# A nanobody against a bacterial thioesterase domain

The target was a thioesterase domain-containing protein from Betaproteobacteria: MSGKPSKRALAQLLGRSRFMRAYGFQLVSADDDSCTISMPFRRALERPGGTVNGPALMAAADCAMWMAIKRHIGIEHDAVTAELNTAFLNAARRETVYCTARILKLGKRMIYGTAECHDRRGKLFTHHSVTYARI

The starting binder was a nanobody (VHH) of 121 residues: QVQLVESGGGLVQAGGSLRLSCAASGFTSSISAMRWYRQAPGKEREWVAAIIVSSGLTYYADSVKGRFTISRDNAKNTVYLQMNSLKPEDTAVYYCNVASRRKGLPTEDYWGQGTQVTVSA

Computed backbone of the complex, before any changes:
């Protein structure tokens, strides 16, 4: 019995986050190895040219990492994004985006991990390195 | 050298089962996804199933959902397709596909040679 938040508790946290509401993030899975969220396609997220805009993909990566962190340190403890680096690899065209985050280093002050946005067939849209600072 | 070797195809009666295997070797960069595709005579190749390496989550085409199961042996870089309740319309050459990362570039797809699955009425 680890005391780590359940998937249900994490989904509830995600659902009450107002600034994330516009993206429609939903928690798909959360375990010790990784955390995956989904972002449905919405017209507000489309850029000219018919693809999901870059900032939305970055928001998905940040959210997935945030969920992974909460899974590990608990909902009652907080951390904020310090750095997010993005490589845009393939366009996401009017489809649901999945984003999988993994923590690679859990330090006393700094947390480092990666996130990847992809479709349900595993086509990579983005790769991210993400650093959070505990507060 | 990258190699994808499929096996497990064959002839089976409708309602039967087969298990396909694809052994992946020779990758110098990380594998991001492993998939199965199929191509029936006179038709375009179609996606069947995928497993996402980073999460272990699996996804299926609607035509096979509930009947087929993709799985992976992490230690051996082998992907499987368990095919149950087979129908004559599942008759096709089945191809293994692996997506591998490249530095700063889109992923690259690798294809196996295919294995024949024939489902008789």
């Amino acid at each position: 019995m680890s005391g780590k938040p359940s998937k249900r508790a994490l989904a509830q946290l995600l659902g009450r986050s107002r600034f994330m509401r516009a993206y429609g993030f939903q928690l798909v899975s959360a375990d010790d190895d990784s955390c995956t969220i989904s972002m449905p396609f919405r017209r507000a997220l489309e850029r000219p040219g018919g693809t999901v805009n870059g900032p939305a993909l970055m928001a998905a990566a940040d959210c997935a990492m945030w969920m992974a962190i909460k899974r590990h340190i608990g909902i009652e403890h907080d951390a904020v994004t310090a750095e997010l680096n993005t490589a845009f690899l393939n366009a996401a065209r009017r489809e649901t985006v999945y984003c999988t985050a993994r923590i690679l280093k859990l330090g006393k002050r700094m947390i480092y991990g990666t996130a990847e946005c992809h479709d349900r067939r595993g086509k990579l849209f983005t790769h991210h390195s993400v650093t959070y600072a505990r507060i | 050298q990258v190699q994808l070797v499929e096996s497990g195809g064959g002839l089976v009666q409708a309602g039967g089962s087969l298990r396909l295997s694809c052994a992946a070797s020779g990758f110098t960069s990380s594998i991001s996804a492993m998939r199965w595709y199929r191509q029936a005579p006179g038709k375009e190749r179609e996606w069947v199933a995928a497993i996402i390496v980073s999460s272990g989550l699996t996804y299926y085409a609607d035509s096979v959902k509930g009947r087929f199961t993709i799985s992976r042996d992490n230690a051996k870089n082998t992907v499987y397709l368990q095919m149950n309740s087979l129908k004559p319309e599942d008759t096709a050459v089945y191809y293994c596909n692996v997506a591998s990362r490249r530095k700063g570039l889109p992923t690259e797809d690798y294809w196996g040679q295919g294995t024949q699955v024939t489902v008789s009425a």

Residues are numbered sequentially along each chain, without an antibody numbering scheme. All structures and outcomes here were computed, and experiments might show different effects.

The site spanned a strand surface of the target, including Thr36, Tyr98, Thr100, Arg102, Glu116 and His118, and the adjacent loop from Arg120 to Leu124. The nanobody laid CDR2 across the strands and met the loop with CDR1, CDR3 and the framework residues Trp47 and Tyr60. Each variant was made from, and compared with, the best design so far, called the baseline.

## 1. G104L

Gly104, in the binder's CDR3, had no steady contact with the target. Replacing it with leucine was expected to reduce affinity. The variant could not be placed reliably on the target, so contacts offered no explanation. A bulky, nonpolar side chain may have disturbed the shape of the loop.

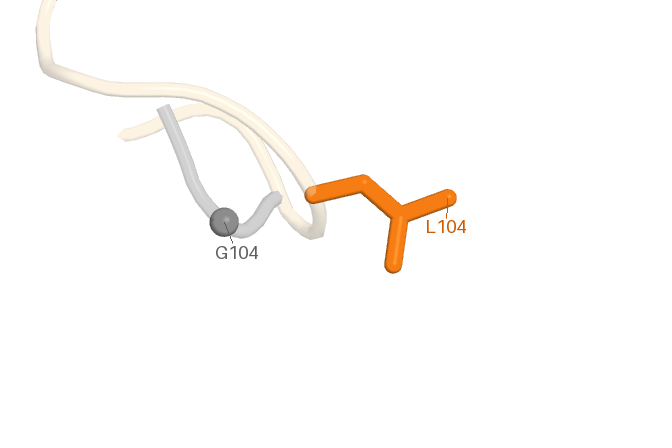
G104L is shown in an overlay with the old side chain gray and the new one orange, while target residues, blue in these close-ups, lie too far away to appear. Only one of the repeated predictions is pictured each time, with dashes for its possible hydrogen bonds; the description keeps to bonds found in a majority of the models.

## 2. I52L/L57Q/Y59S

In CDR2, Ile52 rested against the target's His118, Leu57 against its Thr36, and Tyr59 against its Tyr98 and Arg120. With all three replaced, the modelled interaction got weaker, and no dependable pose emerged. The loss of an aromatic ring and of nonpolar surface was a plausible cause, although no single mutation could be blamed.

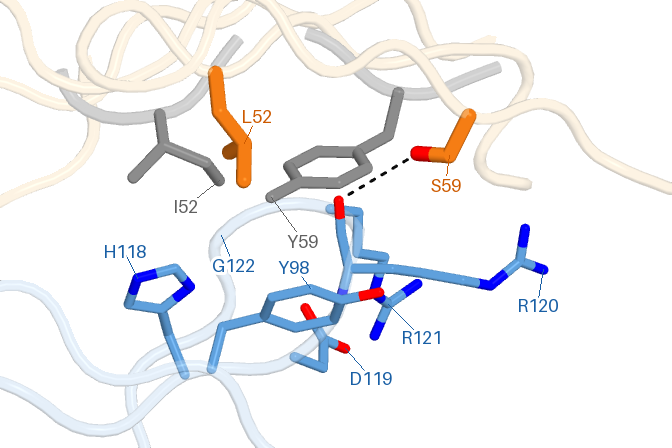
I52L and Y59S are shown with the target's Tyr98, His118 and Arg120.

## 3. P106G

Pro106 of CDR3 only grazed the target's Leu89 and Asn90. Glycine here was predicted to boost binding greatly, and the variant became the baseline.

Gly106 itself merely brushed the target's Leu89. Elsewhere, the binder's Leu105 reached the target's His127 and Leu57 reached its Ser29, while Ala33 left its Gly122. Proline restricts the backbone and glycine frees it, so the benefit probably came from letting CDR3 settle differently.

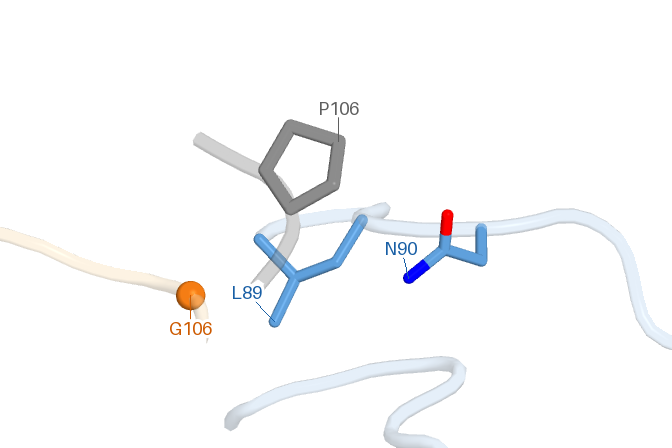
P106G is shown beside the target's Leu89 and Asn90.

## 4. S32T/S54I/G104N

Ser32 in CDR1 and Gly104 in CDR3 had no stable partners, while Ser54 in CDR2 made a backbone hydrogen bond with the target's Arg102. Predicted binding was improved, and all three mutations were carried forward.

Ile54 kept that bond and added packing against the target's Thr100, Arg102 and Glu116. Thr32 lightly touched the target's Leu124, and Asn104 found no steady partner. The binder's Ala33 and Ser55 contacted the target's Gly122 and Thr100, respectively. Its Arg101 lost a salt bridge to the target's Glu116 but met Leu89, and its Leu105 left the target's His127.

Even charged side chains have nonpolar stems that an isoleucine can cover. That made Ile54 an attractive explanation, but its contribution was not isolated.

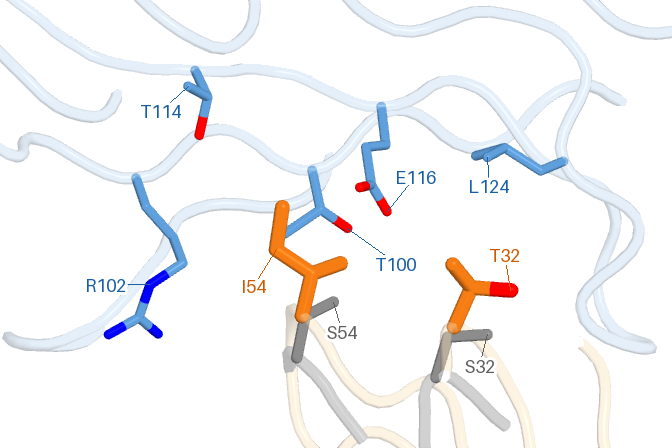
S54I and S32T are shown with the target's Thr100, Arg102, Glu116 and Leu124.

## 5. K103G

Lys103 in CDR3 made no lasting contact with the target. The glycine variant outperformed the baseline in silico and replaced it.

Gly103 had no partner either, but its neighbours' contacts changed. The binder's Arg101 now lay against the target's His127 and hydrogen-bonded to it, and Asn104 met the target's Ala87, although Leu105 loosened its hold on the target's Leu89. Added flexibility may again have helped CDR3 fit, or removing a positive charge may have suited this arginine-rich site.

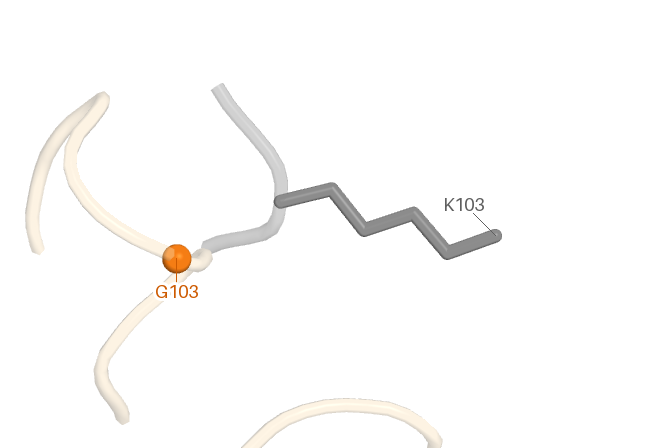
K103G is shown in an overlay, with no target residue near enough to be drawn.

## 6. N104Y

The binder's Asn104 sat against the target's Ala87. With tyrosine in its place, predicted binding was reduced. Tyr104 lost that contact and formed no steady new one. Together with the earlier leucine, this suggested that the position suited small or compact polar residues better than large hydrophobic ones.

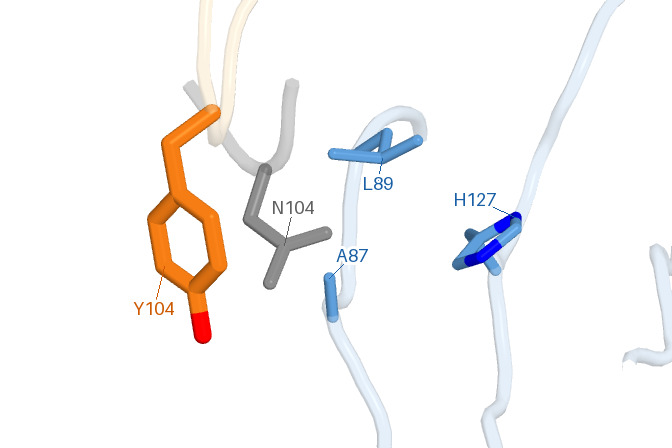
N104Y is shown with the target's Ala87, Leu89 and His127.

## 7. R35N/Y59W/L105I

Arg35 in CDR1 hydrogen-bonded to the target's backbone at Arg121 and Gly122. The binder's Tyr59 lay against the target's Tyr98 and Arg120, and Leu105 skimmed its Leu89. This combination was predicted to diminish binding.

Asn35 still bonded to the target's Arg121 but no longer to Gly122. Trp59 kept the tyrosine's partners, and Ile105 remained peripheral. New hydrogen bonds joined the binder's Thr32 and Tyr37 to the target's Gly122 and Arg121, respectively. However, the binder's Ala33 and Ala50 lost their packing on that loop, and Ile54 lost its backbone bond. The rearranged interface apparently gave up more than it gained, for reasons that could not be traced to one mutation.

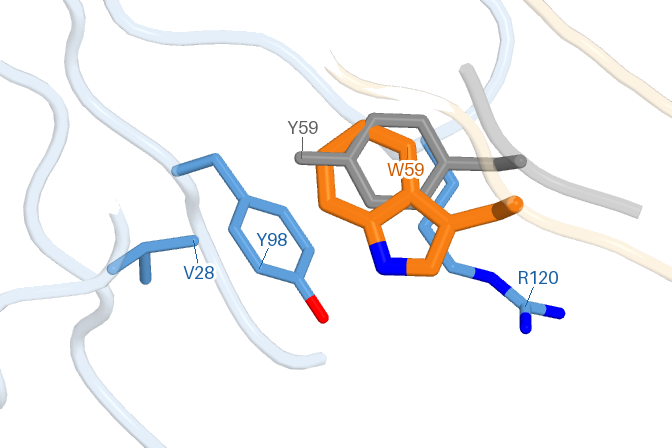
Y59W is shown with the target's Val28, Tyr98 and Arg120.

## 8. L57S

Leu57 in CDR2 covered the target's Ser29 and Thr36. Shortening it to serine was expected to reduce affinity. Ser57 held no steady contact, and the binder's Tyr59 and Thr107 lost the target's Tyr98 and Leu89, respectively. Leucine probably both filled space over the strands and supported the nearby tyrosine.

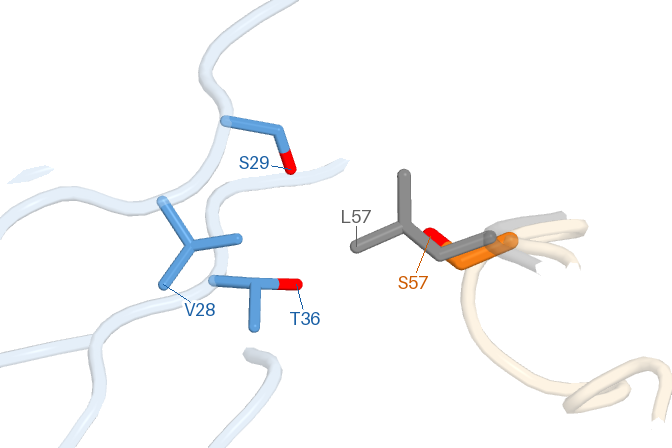
L57S is shown with the target's Val28, Ser29 and Thr36.

## 9. R101L

Arg101 in CDR3 lay along the target's Leu89, Leu124 and His127 and hydrogen-bonded to the histidine. The leucine variant underperformed in silico.

Leu101 made only glancing contact with the two target leucines, and the binder's Asn104 lost the target's Ala87. Although this patch was partly hydrophobic, arginine seemed the better match because it combined a long nonpolar stem with a hydrogen-bonding tip.

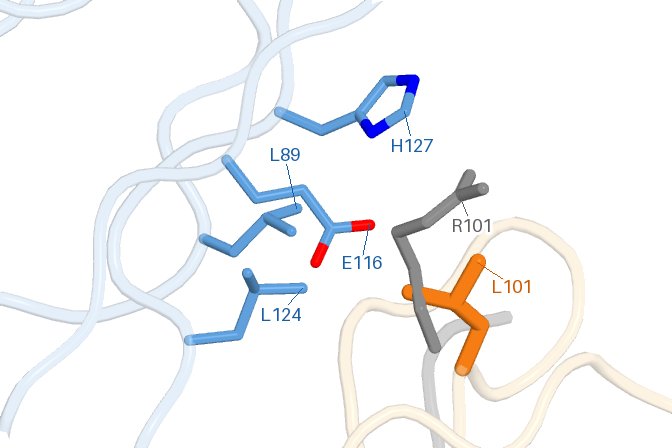
R101L is shown with the target's Leu89, Glu116, Leu124 and His127.

## 10. I52Y/I54Y/L57I

These CDR2 residues all faced the target's strands: Ile52 at His118, Ile54 at Thr100, Arg102 and Glu116, and Leu57 at Ser29 and Thr36. The modelled interaction got much weaker, leaving no trustworthy pose. Two added aromatic rings may have crowded a closely fitted surface, though the altered branching at position 57 could also have contributed.

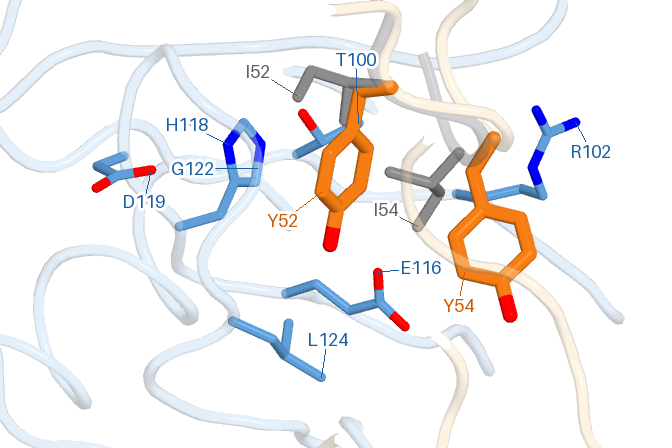
I54Y and I52Y are shown in an overlay with the target's Thr100, Arg102, Glu116 and His118.

## 11. R35D

The binder's Arg35 hydrogen-bonded to the backbone of the target's Arg121 and Gly122. Reversing its charge was predicted to diminish binding sharply, and the position of the variant became uncertain.

An acid might have seemed a natural partner for this basic loop, but the existing bonds were to its backbone. Arginine can donate hydrogen bonds to carbonyl oxygens, as the shorter asparagine can, whereas a charged aspartate side chain cannot. That difference probably mattered more than the loop's net charge.

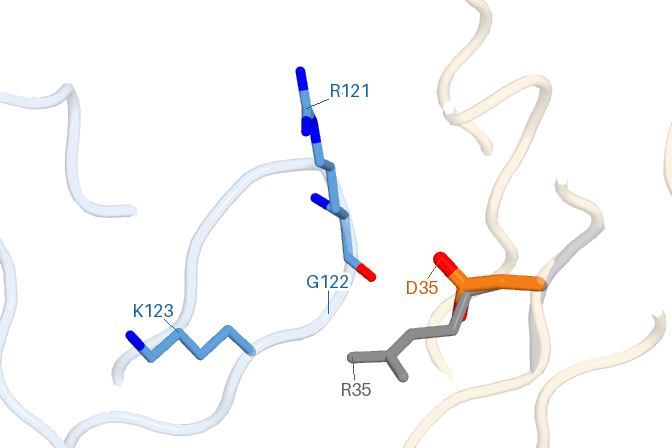
R35D is shown in an overlay with the target's Arg121, Gly122 and Lys123.

## 12. Y59I

Tyr59 in CDR2 contacted the target's Tyr98 and Arg120. With isoleucine there, predicted binding was greatly reduced, and no reliable complex was obtained. A flat ring suits both an aromatic neighbour and an arginine. Since tryptophan had retained these contacts, aromatic shape appeared to matter beyond hydrophobicity alone.

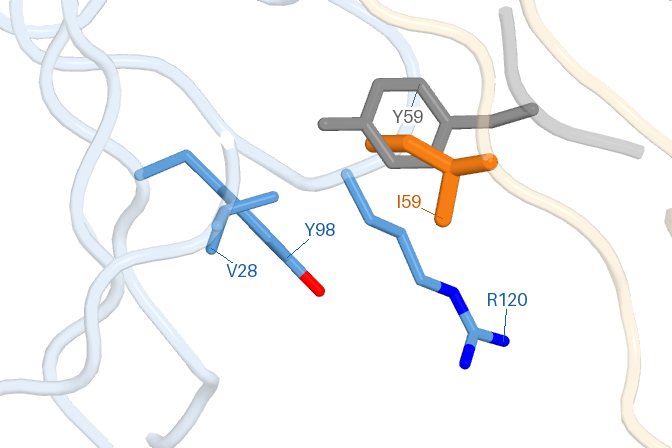
Y59I is shown with the target's Val28, Tyr98 and Arg120.

## 13. I54D

The binder's Ile54 nestled against the target's Thr100, Arg102 and Glu116, with a backbone hydrogen bond to the arginine. Aspartate was expected to reduce affinity substantially.

Asp54 still touched the target's Arg102 but lost the hydrogen bond and brought its negative charge close to Glu116. The binder's Ala33 and Arg35 also let go of the target's Gly122, and Ser55 of its Thr100. Repulsion and lost packing likely outweighed any attraction to the arginine.

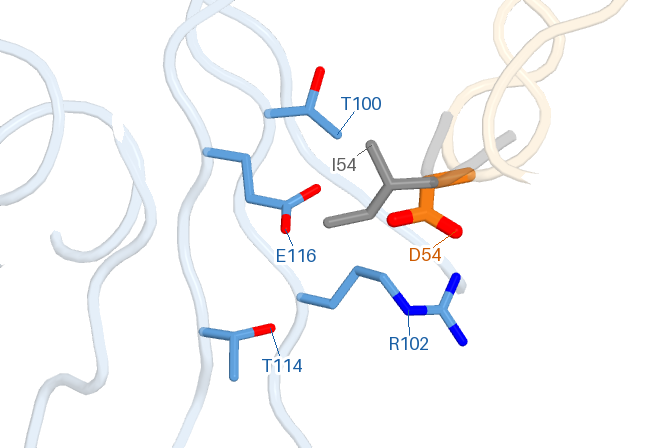
I54D is shown with the target's Thr100, Arg102, Thr114 and Glu116.

## 14. I52R/S55D/Y59R

In CDR2, Ile52 touched the target's His118, Ser55 its Thr100, and Tyr59 its Tyr98 and Arg120. The variant underperformed by a wide margin in silico and had no well-defined pose. Burying charged groups costs them their contact with water, and Arg59 might also have repelled the target's Arg120. The individual effects remained unresolved.

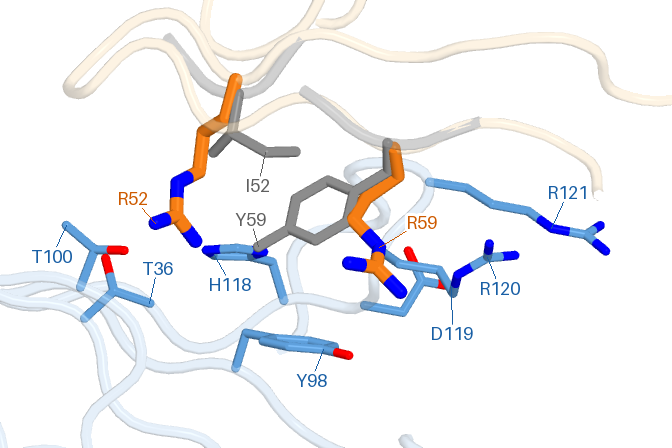
I52R and Y59R are shown in an overlay with the target's Tyr98, Thr100, His118 and Arg120.

## 15. L57F

The binder's Leu57 lay over the target's Ser29 and Thr36. When it was enlarged to phenylalanine, the modelled interaction got far weaker.

Phe57 contacted the target's Val28 and Ser29 but not Thr36, and the binder's Tyr59 again lost the target's Tyr98. Both a smaller and a larger residue had now disrupted that aromatic contact, suggesting that position 57 required a close match in size and shape.

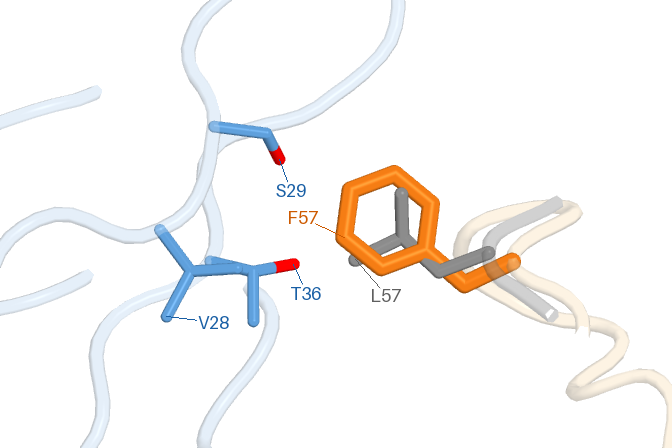
L57F is shown with the target's Val28, Ser29 and Thr36.

## 16. R101S/L105R/G106S

Within CDR3, Arg101 engaged the target's Leu89, Leu124 and His127, while Leu105 and Gly106 only brushed its Leu89. Predicted binding was reduced.

Ser101 retained just a faint contact with the target's Leu124, and the other two positions stayed marginal. In CDR2, Ile54 lost its backbone bond and its contact with the target's Glu116, and Ser55 left the target's Thr100. Removing Arg101 was a likely contributor, given the result with leucine, but the other mutations could not be excluded.

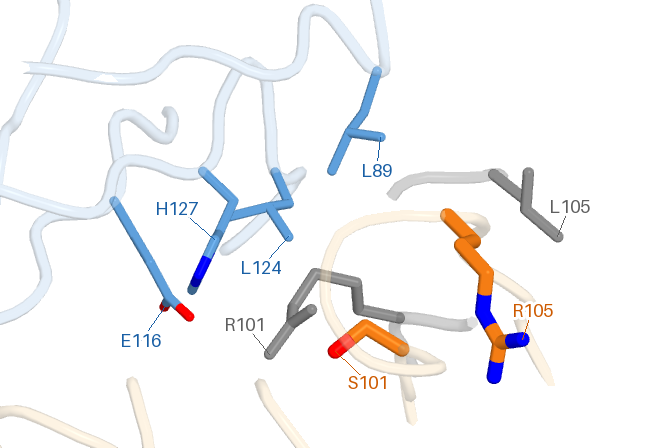
R101S and L105R are shown with the target's Leu89, Glu116, Leu124 and His127.

## 17. T32K/I52T/I54V

Thr32 in CDR1 lightly touched the target's Glu116 and Leu124. In CDR2, Ile52 met the target's His118, and Ile54 its Thr100, Arg102 and Glu116. These mutations were predicted to diminish binding severely, and the variant could not be positioned with confidence. Trimming both isoleucines may have left the interface underpacked, though the added lysine could also have interfered.

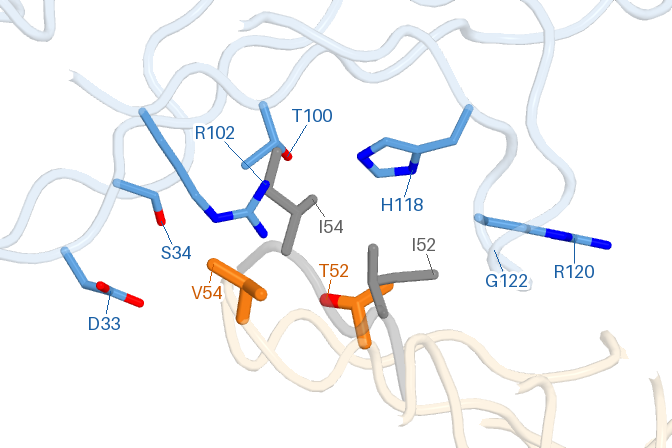
I54V and I52T are shown with the target's Thr100, Arg102 and His118.

## The resulting design

The best design overall was variant 5, which carried S32T/S54I/K103G/G104N/P106G. It far outperformed the starting nanobody in silico, and its interface was predicted with confidence.

Its sequence was: QVQLVESGGGLVQAGGSLRLSCAASGFTSSITAMRWYRQAPGKEREWVAAIIVISGLTYYADSVKGRFTISRDNAKNTVYLQMNSLKPEDTAVYYCNVASRRGNLGTEDYWGQGTQVTVSA

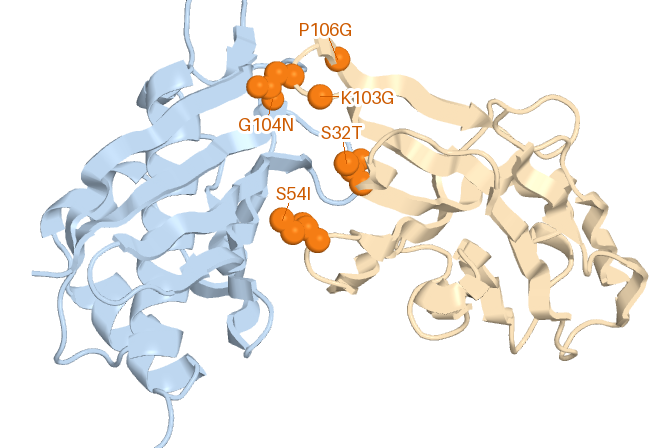
The final complex is shown with the target pale blue, the binder pale orange and the side chains that differ from the start as orange spheres.

## What this target wants from a binder

Over the target's strands, the predictions favored a closely fitted, mostly nonpolar CDR2. This meant isoleucine at binder position 54, leucine at 57 and an aromatic ring, here tyrosine, at 59. Ile52 against the target's His118 also seemed worth keeping, although it was only ever changed alongside other residues.

For the target's loop around Arg121, they favored a long hydrogen-bond donor, Arg35, directed at the backbone, with the binder's Trp47, Ala50 and Tyr60 providing further contacts. In CDR3, they favored Arg101 reaching the target's Leu89, Leu124 and His127, a compact residue at 104, and glycines at 103 and 106, which probably helped through loop shape.

The changes to avoid, according to the predictions, were acids at binder positions 35 and 54, a much smaller or larger residue at 57, loss of the ring at 59, a shorter side chain at 101 and hydrophobic bulk at 104.